# A nanobody against a Bacillota NUDIX domain protein

The target, a NUDIX domain-containing protein from Bacillota: MIRKSSALIINNNKMLVVKKKKNPTHYILPGGKIENSETPLDALKRELNEEINLNTVDNDFDFLGIFYTNSQFENSQLETYLFHLNNKKINGEIIIGREIGSYEWISLDDGQRSDLSSGITEFAIKEALKIGNKNDE

The starting nanobody (VHH): QVQLQESGGGLVQAGGSLRLSCAGSGRISGLHVVAWFRQAPGKEREFVSSINLVYDIIVYRDSVKGRFTIARDNAANAVYLQMNSLKPEDTAVYYCAAMERNGDEVYWGQGTQVTVSS

Modelled complex:
Amino acid sequence: MIRKSSALIINNNKMLVVKKKKNPTHYILPGGKIENSETPLDALKRELNEEINLNTVDNDFDFLGIFYTNSQFENSQLETYLFHLNNKKINGEIIIGREIGSYEWISLDDGQRSDLSSGITEFAIKEALKIGNKNDE
Amino acid sequence: QVQLQESGGGLVQAGGSLRLSCAGSGRISGLHVVAWFRQAPGKEREFVSSINLVYDIIVYRDSVKGRFTIARDNAANAVYLQMNSLKPEDTAVYYCAAMERNGDEVYWGQGTQVTVSS
């Protein structure tokens, strides 16, 4: 079982996804493995700083839930703590960190792409759409 | 402060059903996620299901999908877990947990025993 924290970052009905240099075949959500003694939120804050140079505080996030998928890369089950970055605007270009090769703002209609990780196709797009619908109400 | 109380546990034959309830007393405004966990003897506590009370996001552990249903009851200030098609492997103490907006503060109930006989 691999435990990770991931962020839904949504702007204008698009969701931020990243691609790591070491694994350039699939986009994933920003985030990463939860290290020993970290809370899921602490791990996410650390990963967002490292991956996209984003400094965050606890109150920037809404916890959405825990999701389970199979890792395409590690032949093991993933346990993902999913957070919505709700109270922080992303201004300007994304500044990616050393380990990130590229990023993309994908449309929430893009769920059929073969270059998206199982976390994105199995739960993230669906949950992002739910968040968008509540915000429109 | 939030106090949680589980109810609805008991003994049931395989294939049967139980409905667990997690009722809050005190102030539950500001809580964003209610989750069910379970712990069998000699095993680690494991996630079963959750509901995000802001976005109505519902998650199930794969082994309970299609058998268990989580829902809120706003009139009773409660969340329930409908457990159908129960299996001996579902035998555990079931705990309800409630979490604040960012997941940092977690409030736990005392647990309710579910025993599924074969």
């Amino acid at each position: 079982m691999i435990r990770k924290s991931s962020a839904l970052i949504i702007n204008n009905n698009k969701m931020l996804v990243v691609k790591k240099k070491k694994n350039p075949t699939h986009y994933i959500l920003p985030g990463g493995k939860i290290e020993n003694s970290e809370t899921p939120l602490d791990a996410l804050k650390r990963e967002l700083n490292e991956e996209i140079n984003l400094n965050t505080v606890d109150n920037d996030f809404d916890f959405l839930g825990i999701f389970y998928t199979n890792s395409q890369f590690e032949n093991s089950q993933l346990e993902t703590y999913l957070f919505h970055l709700n109270n922080k605007k992303i201004n300007g270009e994304i500044i990616i960190g050393r380990e990130i090769g590229s990023y993309e703002w994908i449309s929430l209609d893009d769920g059929q792409r073969s270059d998206l990780s199982s976390g994105i196709t199995e739960f993230a797009i669906k949950e992002a759409l739910k968040i968008g619908n509540k915000n429109d109400e | 402060q939030v106090q949680l109380q589980e109810s609805g546990g008991g003994l049931v034959q395989a294939g049967g059903s139980l409905r667990l309830s997690c009722a809050g007393s005190g102030r539950i405004s500001g809580l964003h996620v209610v989750a069910w966990f379970r712990q069998a003897p000699g095993k680690e506590r494991e996630f079963v299901s959750s509901i995000n009370l802001v976005y109505d996001i519902i998650v199930y552990r794969d082994s309970v999908k299609g058998r268990f249903t989580i829902a809120r009851d706003n009139a009773a200030n409660a969340v329930y877990l409908q457990m159908n098609s129960l299996k001996p492997e579902d035998t555990a103490v079931y705990y309800c947990a409630a979490m604040e907006r960012n997941g940092d503060e977690v409030y736990w109930g005392q647990g309710t025993q579910v025993t599924v006989s074969s």

The site centres on a strand of the target running from Phe61 to Tyr68, where hydrophobic side chains and backbone groups are within reach. Leu41, Asp42 and Asp58 lie to one side, and a helix carrying Glu127, Lys130, Ile131 and Lys134 lies to the other. The nanobody reaches the first flank with CDR3 and the second with CDR2, and both loops meet the strand.

Every complex here is a computed model, and every binding outcome is a prediction drawn from it rather than a measurement. Residues are numbered sequentially along each chain, not by an antibody scheme. Each round mutates the best design so far, which I call the parent.

## CDR2 and the helix

With V54Y, predicted binding comes out stronger than for the starting design. The binder's Val54 only grazes target Lys134, whereas tyrosine lies against that lysine and makes a backbone hydrogen bond to it. Next door, binder Tyr55 gains packing against target Asp62 and a hydrogen bond to His84, so some of the benefit may come from settling the loop. V54Y joins the parent.

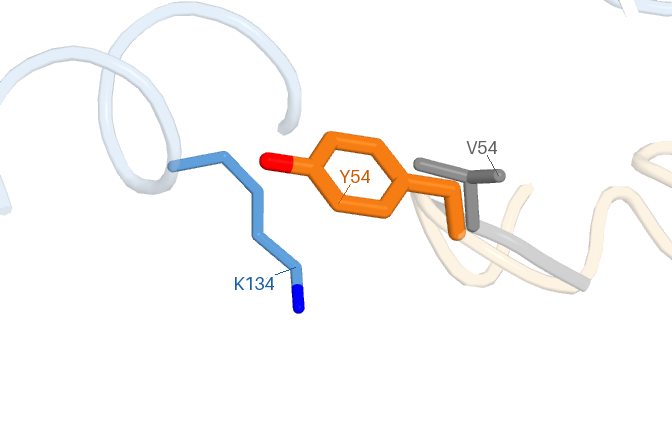
V54Y beside target Lys134, with the old side chain in gray, the new one in orange and target residues in blue. Each close-up shows one of several predicted models, with close polar atoms joined by dashes; a bond that most other predictions lack is treated as absent in the text.

With I57V, the binder is predicted to grip the target far worse. Its Ile57 rests against target Leu64 and Glu127, and with valine the model finds no reliable placement. That is a lot to pay for one carbon, and suggests that the spot needs isoleucine's full reach. Ile57 stays.

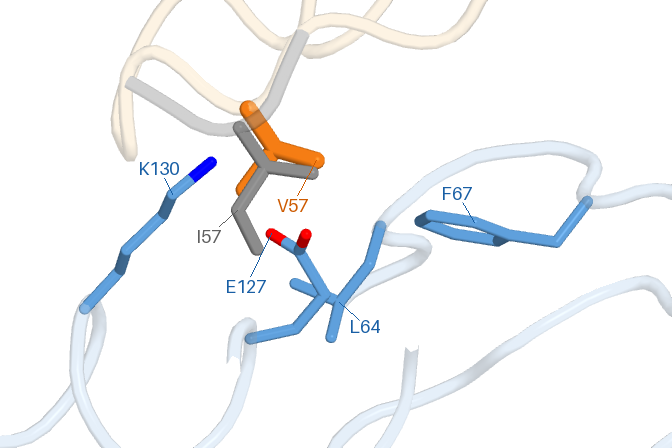
I57V with target Leu64, Phe67, Glu127 and Lys130.

## CDR3 and the acidic flank

D104R is predicted to enhance affinity by a large margin. The binder's Asp104 sits near target Asp58, like charge against like. Arginine forms salt bridges with Asp58 and Asp42, hydrogen-bonds to Thr39 and leans on Leu41, while binder Asn102 picks up a hydrogen bond to target Asn59. Turning repulsion into attraction appears to outweigh the new proximity to the target's positive Lys45. The parent now carries V54Y and D104R.

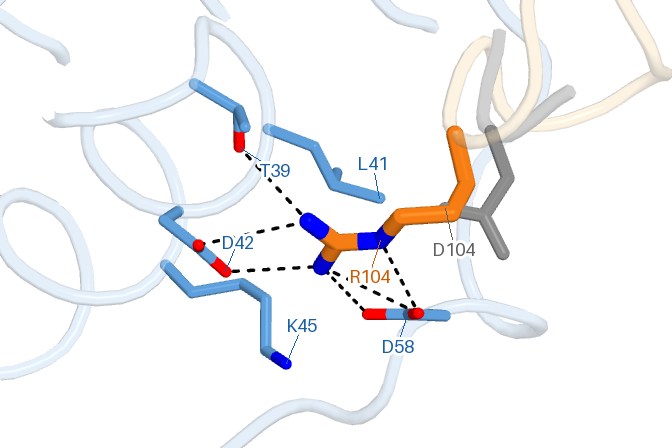
D104R among target Thr39, Leu41, Asp42, Lys45 and Asp58.

## Along the central strand

With S50V, modelled binding is weaker than for the parent. Serine and valine alike just brush target Gly65 and Ile66, so the local contacts explain little. Farther off, binder Asp56 loses a backbone hydrogen bond to target Lys130, and binder Asn102 leaves target Leu41. The branched side chain may shift how the nanobody sits, and it is dropped.

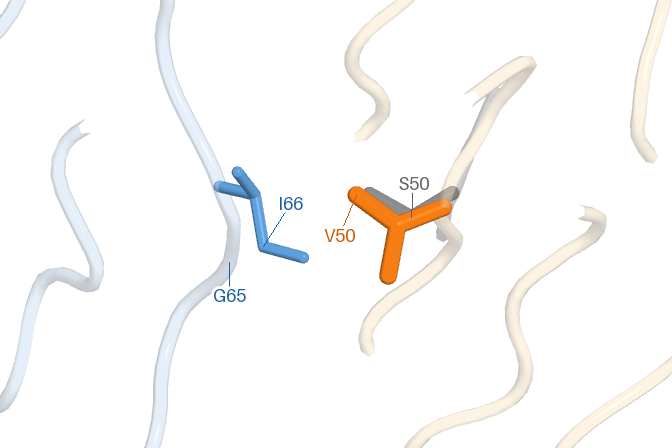
S50V opposite target Gly65 and Ile66.

With R101N, the binder is expected to hold the target less well. Its Arg101 lies along target Asp62 and forms a salt bridge with it. Asparagine keeps the main-chain hydrogen bond to target Phe63 but lacks the length and charge for that pairing, which probably accounts for the loss. The binder's Asn102 and Arg104 also give up contacts with target Asn59 and Leu41, respectively. Arg101 is retained.

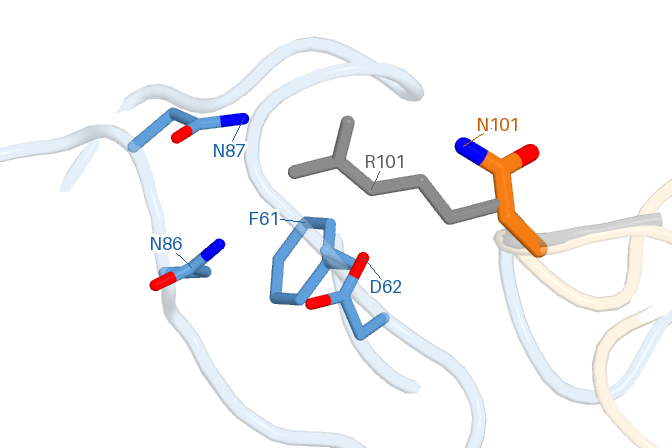
R101N near target Phe61, Asp62, Asn86 and Asn87.

## The CDR1 and CDR2 loops

G30I is essentially neutral for predicted affinity. Neither residue at this CDR1 position makes lasting contact with the target. The same Asn102 and Arg104 contacts disappear as with R101N, which suggests that they are dispensable. The parent is unchanged.

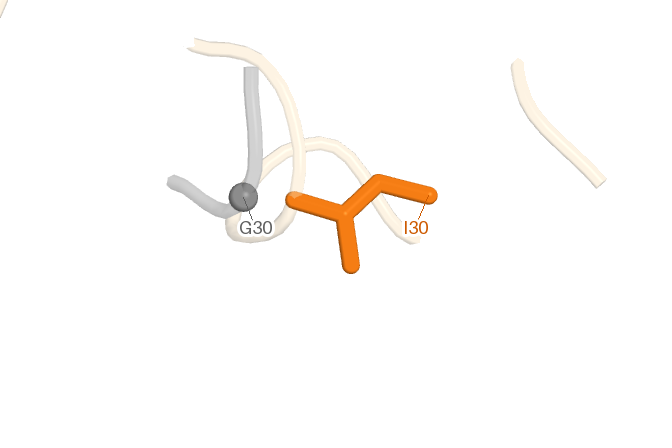
G30I, with no target residue close enough to be drawn.

With Y54P, computed binding falls below the parent's. Proline only skims the target's Lys134, and binder Tyr55 loses its hydrogen bonds to target Asp62 and His84 along with its packing on the aspartate. Proline restricts the backbone and may misalign that neighbour. A salt bridge from binder Asp56 to Lys134 and a hydrogen bond from binder Arg101 to the target's Asn59 backbone do not compensate, so Tyr54 stays.

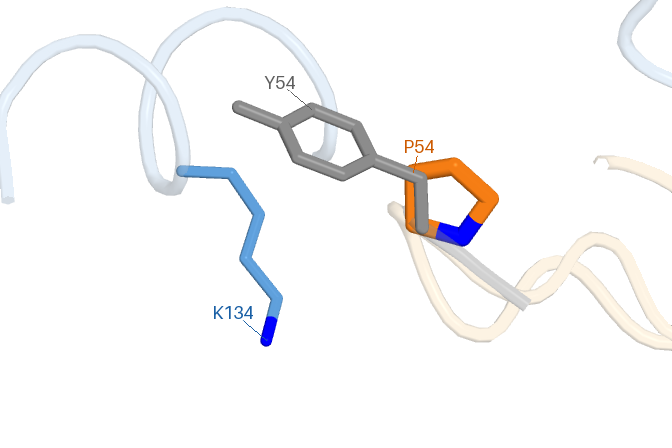
Y54P beside target Lys134.

## The strand's backbone

With S50D, the predicted grip is much worse. Aspartate does improve on serine's glancing contact by hydrogen-bonding to the backbone of target Ile66, and binder Asn52 gains a bond to the Leu64 backbone. But binder Tyr55 loses its Asp62 packing and His84 bond, and binder Asp56 lets go of target Lys130. Since valine also does worse here, I infer that there is little room for more than serine, and burying a charge may add to the cost. Ser50 remains.

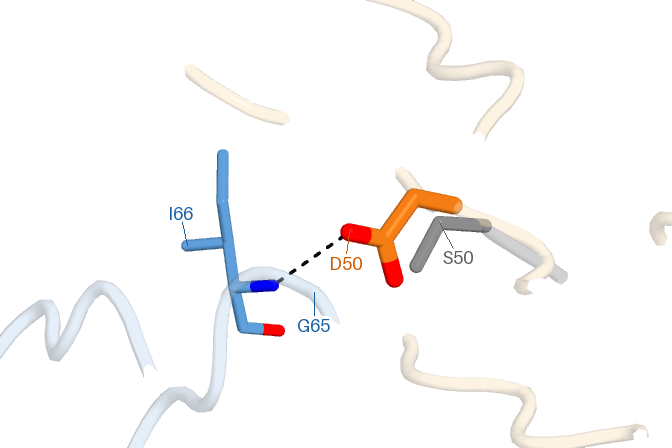
S50D opposite target Gly65 and Ile66.

Together, N52S and D56S reduce predicted affinity. The binder's Asn52 hydrogen-bonds to the backbone of target Phe63, and its Asp56 has the backbone bond to target Lys130. The serines keep neither, and only brush Leu64 and Lys130. The CDR3 contacts from Asn102 to target Asn59 and from Arg104 to target Leu41 also lapse. This round cannot divide the cost between the mutations, and neither is kept.

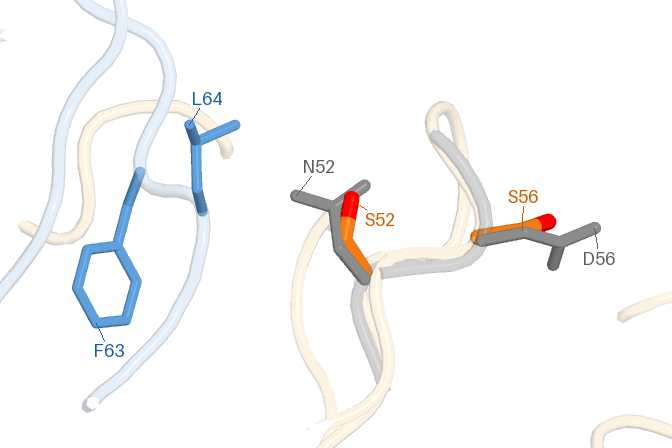
N52S and D56S with target Phe63 and Leu64.

With M99L and E100T, predicted binding comes out stronger than for the parent. Binder residue 99 sits against target Phe63 whether it is methionine or leucine, and residue 100 has no steady partner in either form. The contacts do not explain the gain. Leucine is less flexible and threonine removes a negative charge from a loop facing an acidic region, but neither mutation is tried alone. Both join V54Y and D104R in the parent.

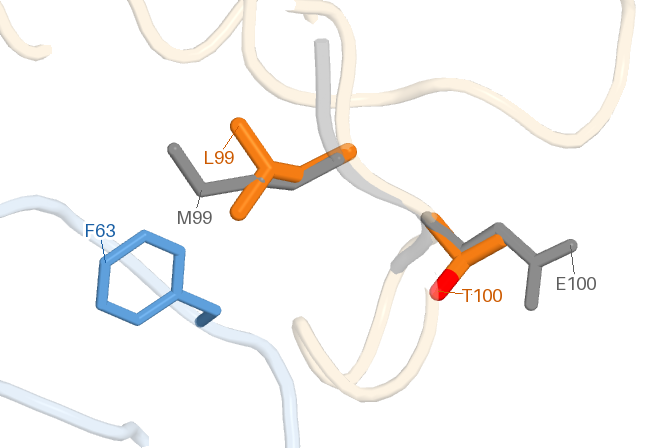
M99L and E100T near target Phe63.

## The tip of CDR2

With Y55P, the binder is predicted to grip far more poorly, and the model cannot place it with confidence. Its Tyr55 spans strand and helix, lying against target Asp62, Leu64, Ile131 and Lys134 while hydrogen-bonding to Asp62 and His84. Proline offers neither the broad ring nor the hydroxyl, and may distort the loop as well. It is set aside.

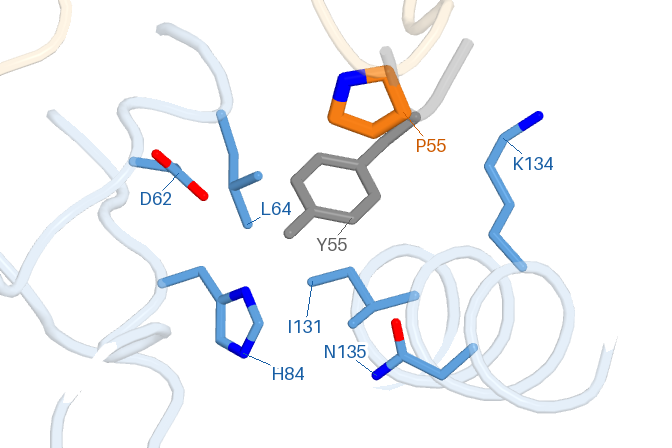
Y55P among target Asp62, Leu64, His84, Ile131, Lys134 and Asn135.

Y54I leaves predicted affinity about where it is. Isoleucine makes only slight contact with target Lys134, and binder Asp56 loses its bond to target Lys130, but Tyr55 keeps its partners. Comparing this with proline, I suspect that position 54 matters more for supporting Tyr55 than for covering the lysine. The parent keeps Tyr54.

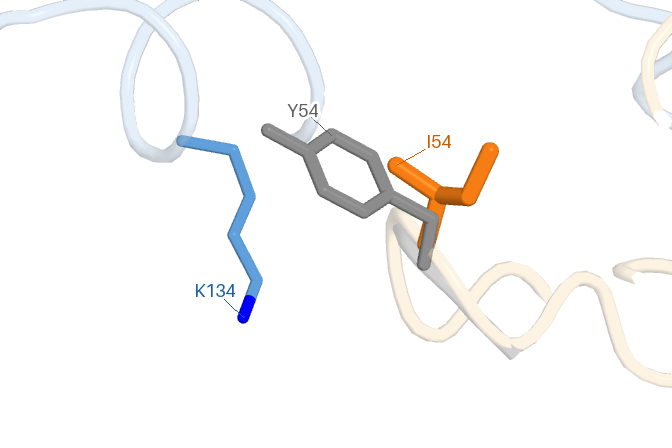
Y54I beside target Lys134.

With D56Q, modelled binding is about equal to the parent's. The backbone hydrogen bond from binder Asp56 to target Lys130 dwindles to a light touch, so neither that bond nor the charge seems essential. This points toward Asn52 in the earlier double-serine loss, although glutamine is not serine and the case is indirect. Asp56 stays.

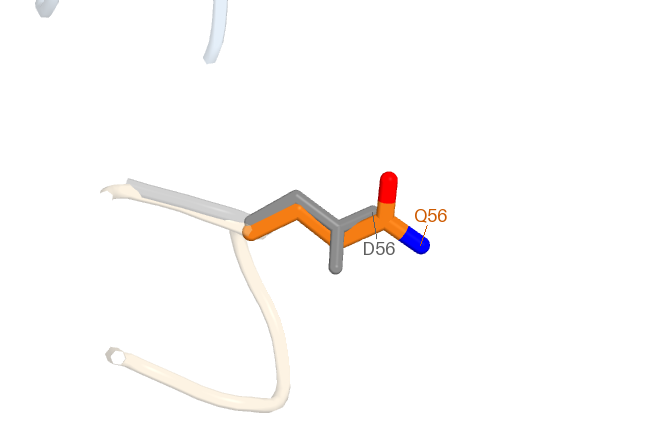
D56Q, with no target residue near enough to be drawn.

## Around the target's Asp62

With H32R, the binder is expected to hold on about as well as the parent. Its His32 has no persistent contact, and arginine just reaches target Asp62 without forming a salt bridge. Binder Arg101 gains a hydrogen bond to the target's Asn59 backbone as binder Asn102 loses its bond to that residue. A positive charge merely near an aspartate seems to offer little, and it is not carried forward.

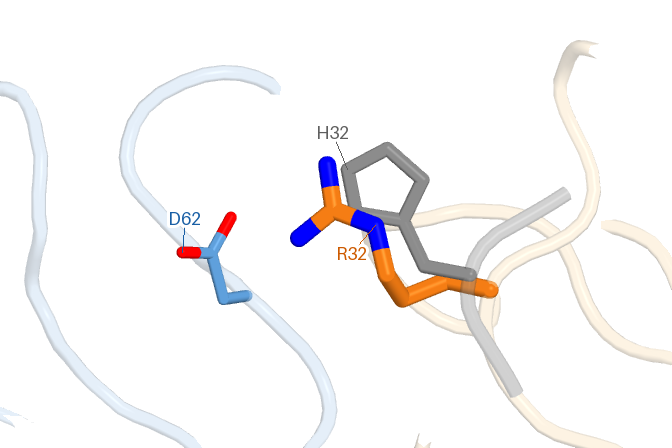
H32R near target Asp62.

Combining I57Q and R101N sharply reduces predicted affinity and leaves no trustworthy pose. The parent uses Ile57 against target Leu64 and Glu127, and Arg101 against target Asp62 and Phe63. R101N alone already does worse, and a polar glutamine beside Leu64 plausibly compounds that, though I57Q is never isolated. Both are discarded.

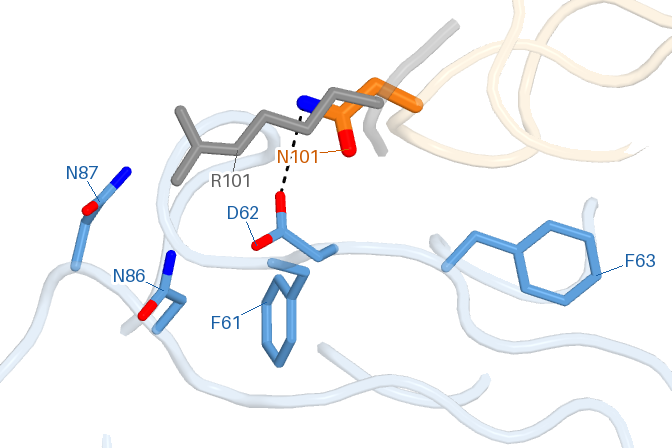
R101N, one of this round's mutations, with target Phe61, Asp62, Phe63, Asn86 and Asn87.

With Y54F and Y55R, computed binding is far weaker than for the parent. The binder's Arg55 makes a salt bridge to target Asp62 and still meets Leu64, but gives up tyrosine's contacts with His84, Ile131 and Lys134. Binder Phe54 only grazes Lys134. The binder's Phe47, Asn52 and Ile57 gain contacts along the strand, while its Asn102 leaves target Leu41. Given the tolerance for Y54I, losing Tyr55 is the likelier cause, though the pair cannot prove it. Neither is kept.

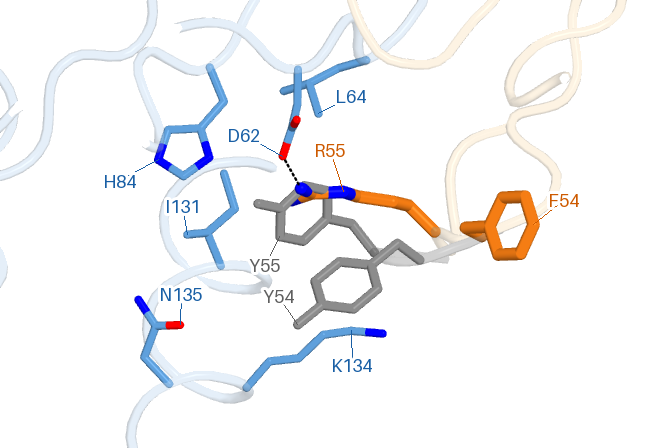
Y54F and Y55R with target Asp62, Leu64, His84, Ile131, Lys134 and Asn135.

## Between strand and helix

With N52L, the predicted grip is far worse. Leucine resembles asparagine in size and nestles against target Leu64, but its side chain cannot hydrogen-bond to the Phe63 backbone. Binder Phe47 gains contact with target Ile66, yet binder Tyr54 comes off Lys134 and Tyr55 loses its hold on Asp62. Serine also lacks the Phe63 bond, so I read Asn52 as an anchor that positions CDR2. It stays.

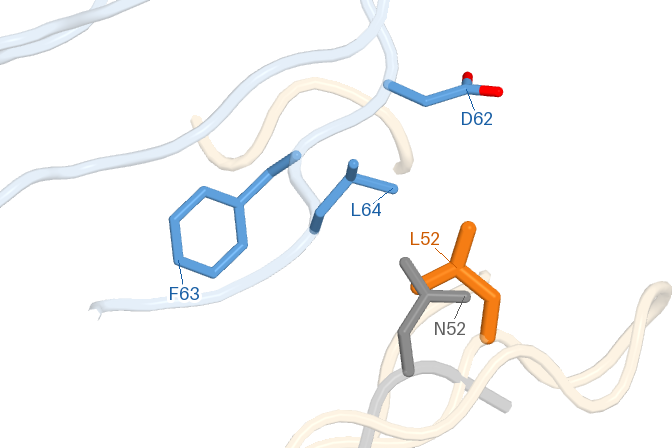
N52L with target Asp62, Phe63 and Leu64.

Y54D with Y55I brings a large drop in predicted affinity, and the binder's placement becomes uncertain. The parent's Tyr54 covers target Lys134 and its Tyr55 links strand to helix, and there are no dependable new contacts to compare. The result fits the other Tyr55 replacements, but the aspartate may contribute too. The parent stands.

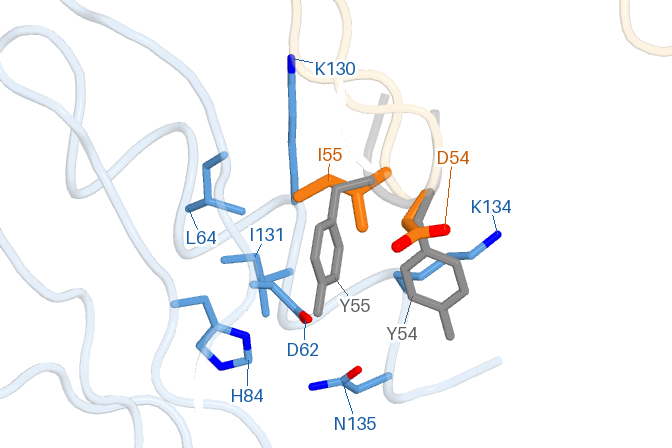
Y54D and Y55I laid onto the parent's pose, with target Asp62, Leu64, His84, Lys130, Ile131 and Lys134.

## The whole interface

The best design carries V54Y, M99L, E100T and D104R. It is predicted to bind far better than the starting nanobody, with a confidently modelled interface.

Its sequence: QVQLQESGGGLVQAGGSLRLSCAGSGRISGLHVVAWFRQAPGKEREFVSSINLYYDIIVYRDSVKGRFTIARDNAANAVYLQMNSLKPEDTAVYYCAALTRNGREVYWGQGTQVTVSS

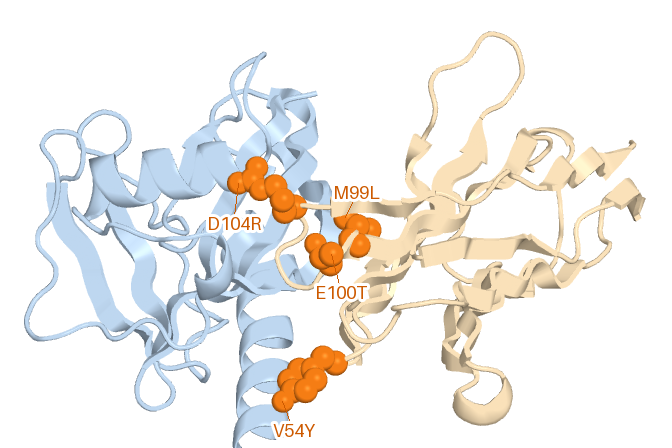
The final complex, with the target in pale blue, the binder in pale orange and side chains that differ from the start as orange spheres.

Between the target's strand and helix, the predictions favor a tyrosine at binder position 55, whose ring meets Leu64 and Ile131 and whose hydroxyl can serve Asp62 and His84. They also favor isoleucine at 57 against Leu64, asparagine at 52 for the Phe63 backbone, and a small serine at 50. Tyrosine or isoleucine suits position 54. The binder's Val33, Leu99, Val59 and Phe47 supply hydrophobic cover for the strand's aromatic residues, though only 99 is varied, with leucine favored alongside Thr100.

On the acidic side, the predictions favor long, positive side chains that actually reach their partners: binder Arg101 for target Asp62, and binder Arg104 for target Asp42 and Asp58. The changes tried at binder positions 30 and 32, and glutamine at 56, make little difference.

The models argue against a negative charge at 104, proline at 54 or 55, a shorter side chain at 57, and extra bulk or charge at 50. They also warn against accepting a new hydrogen bond or salt bridge at the expense of Tyr55's contacts with the target.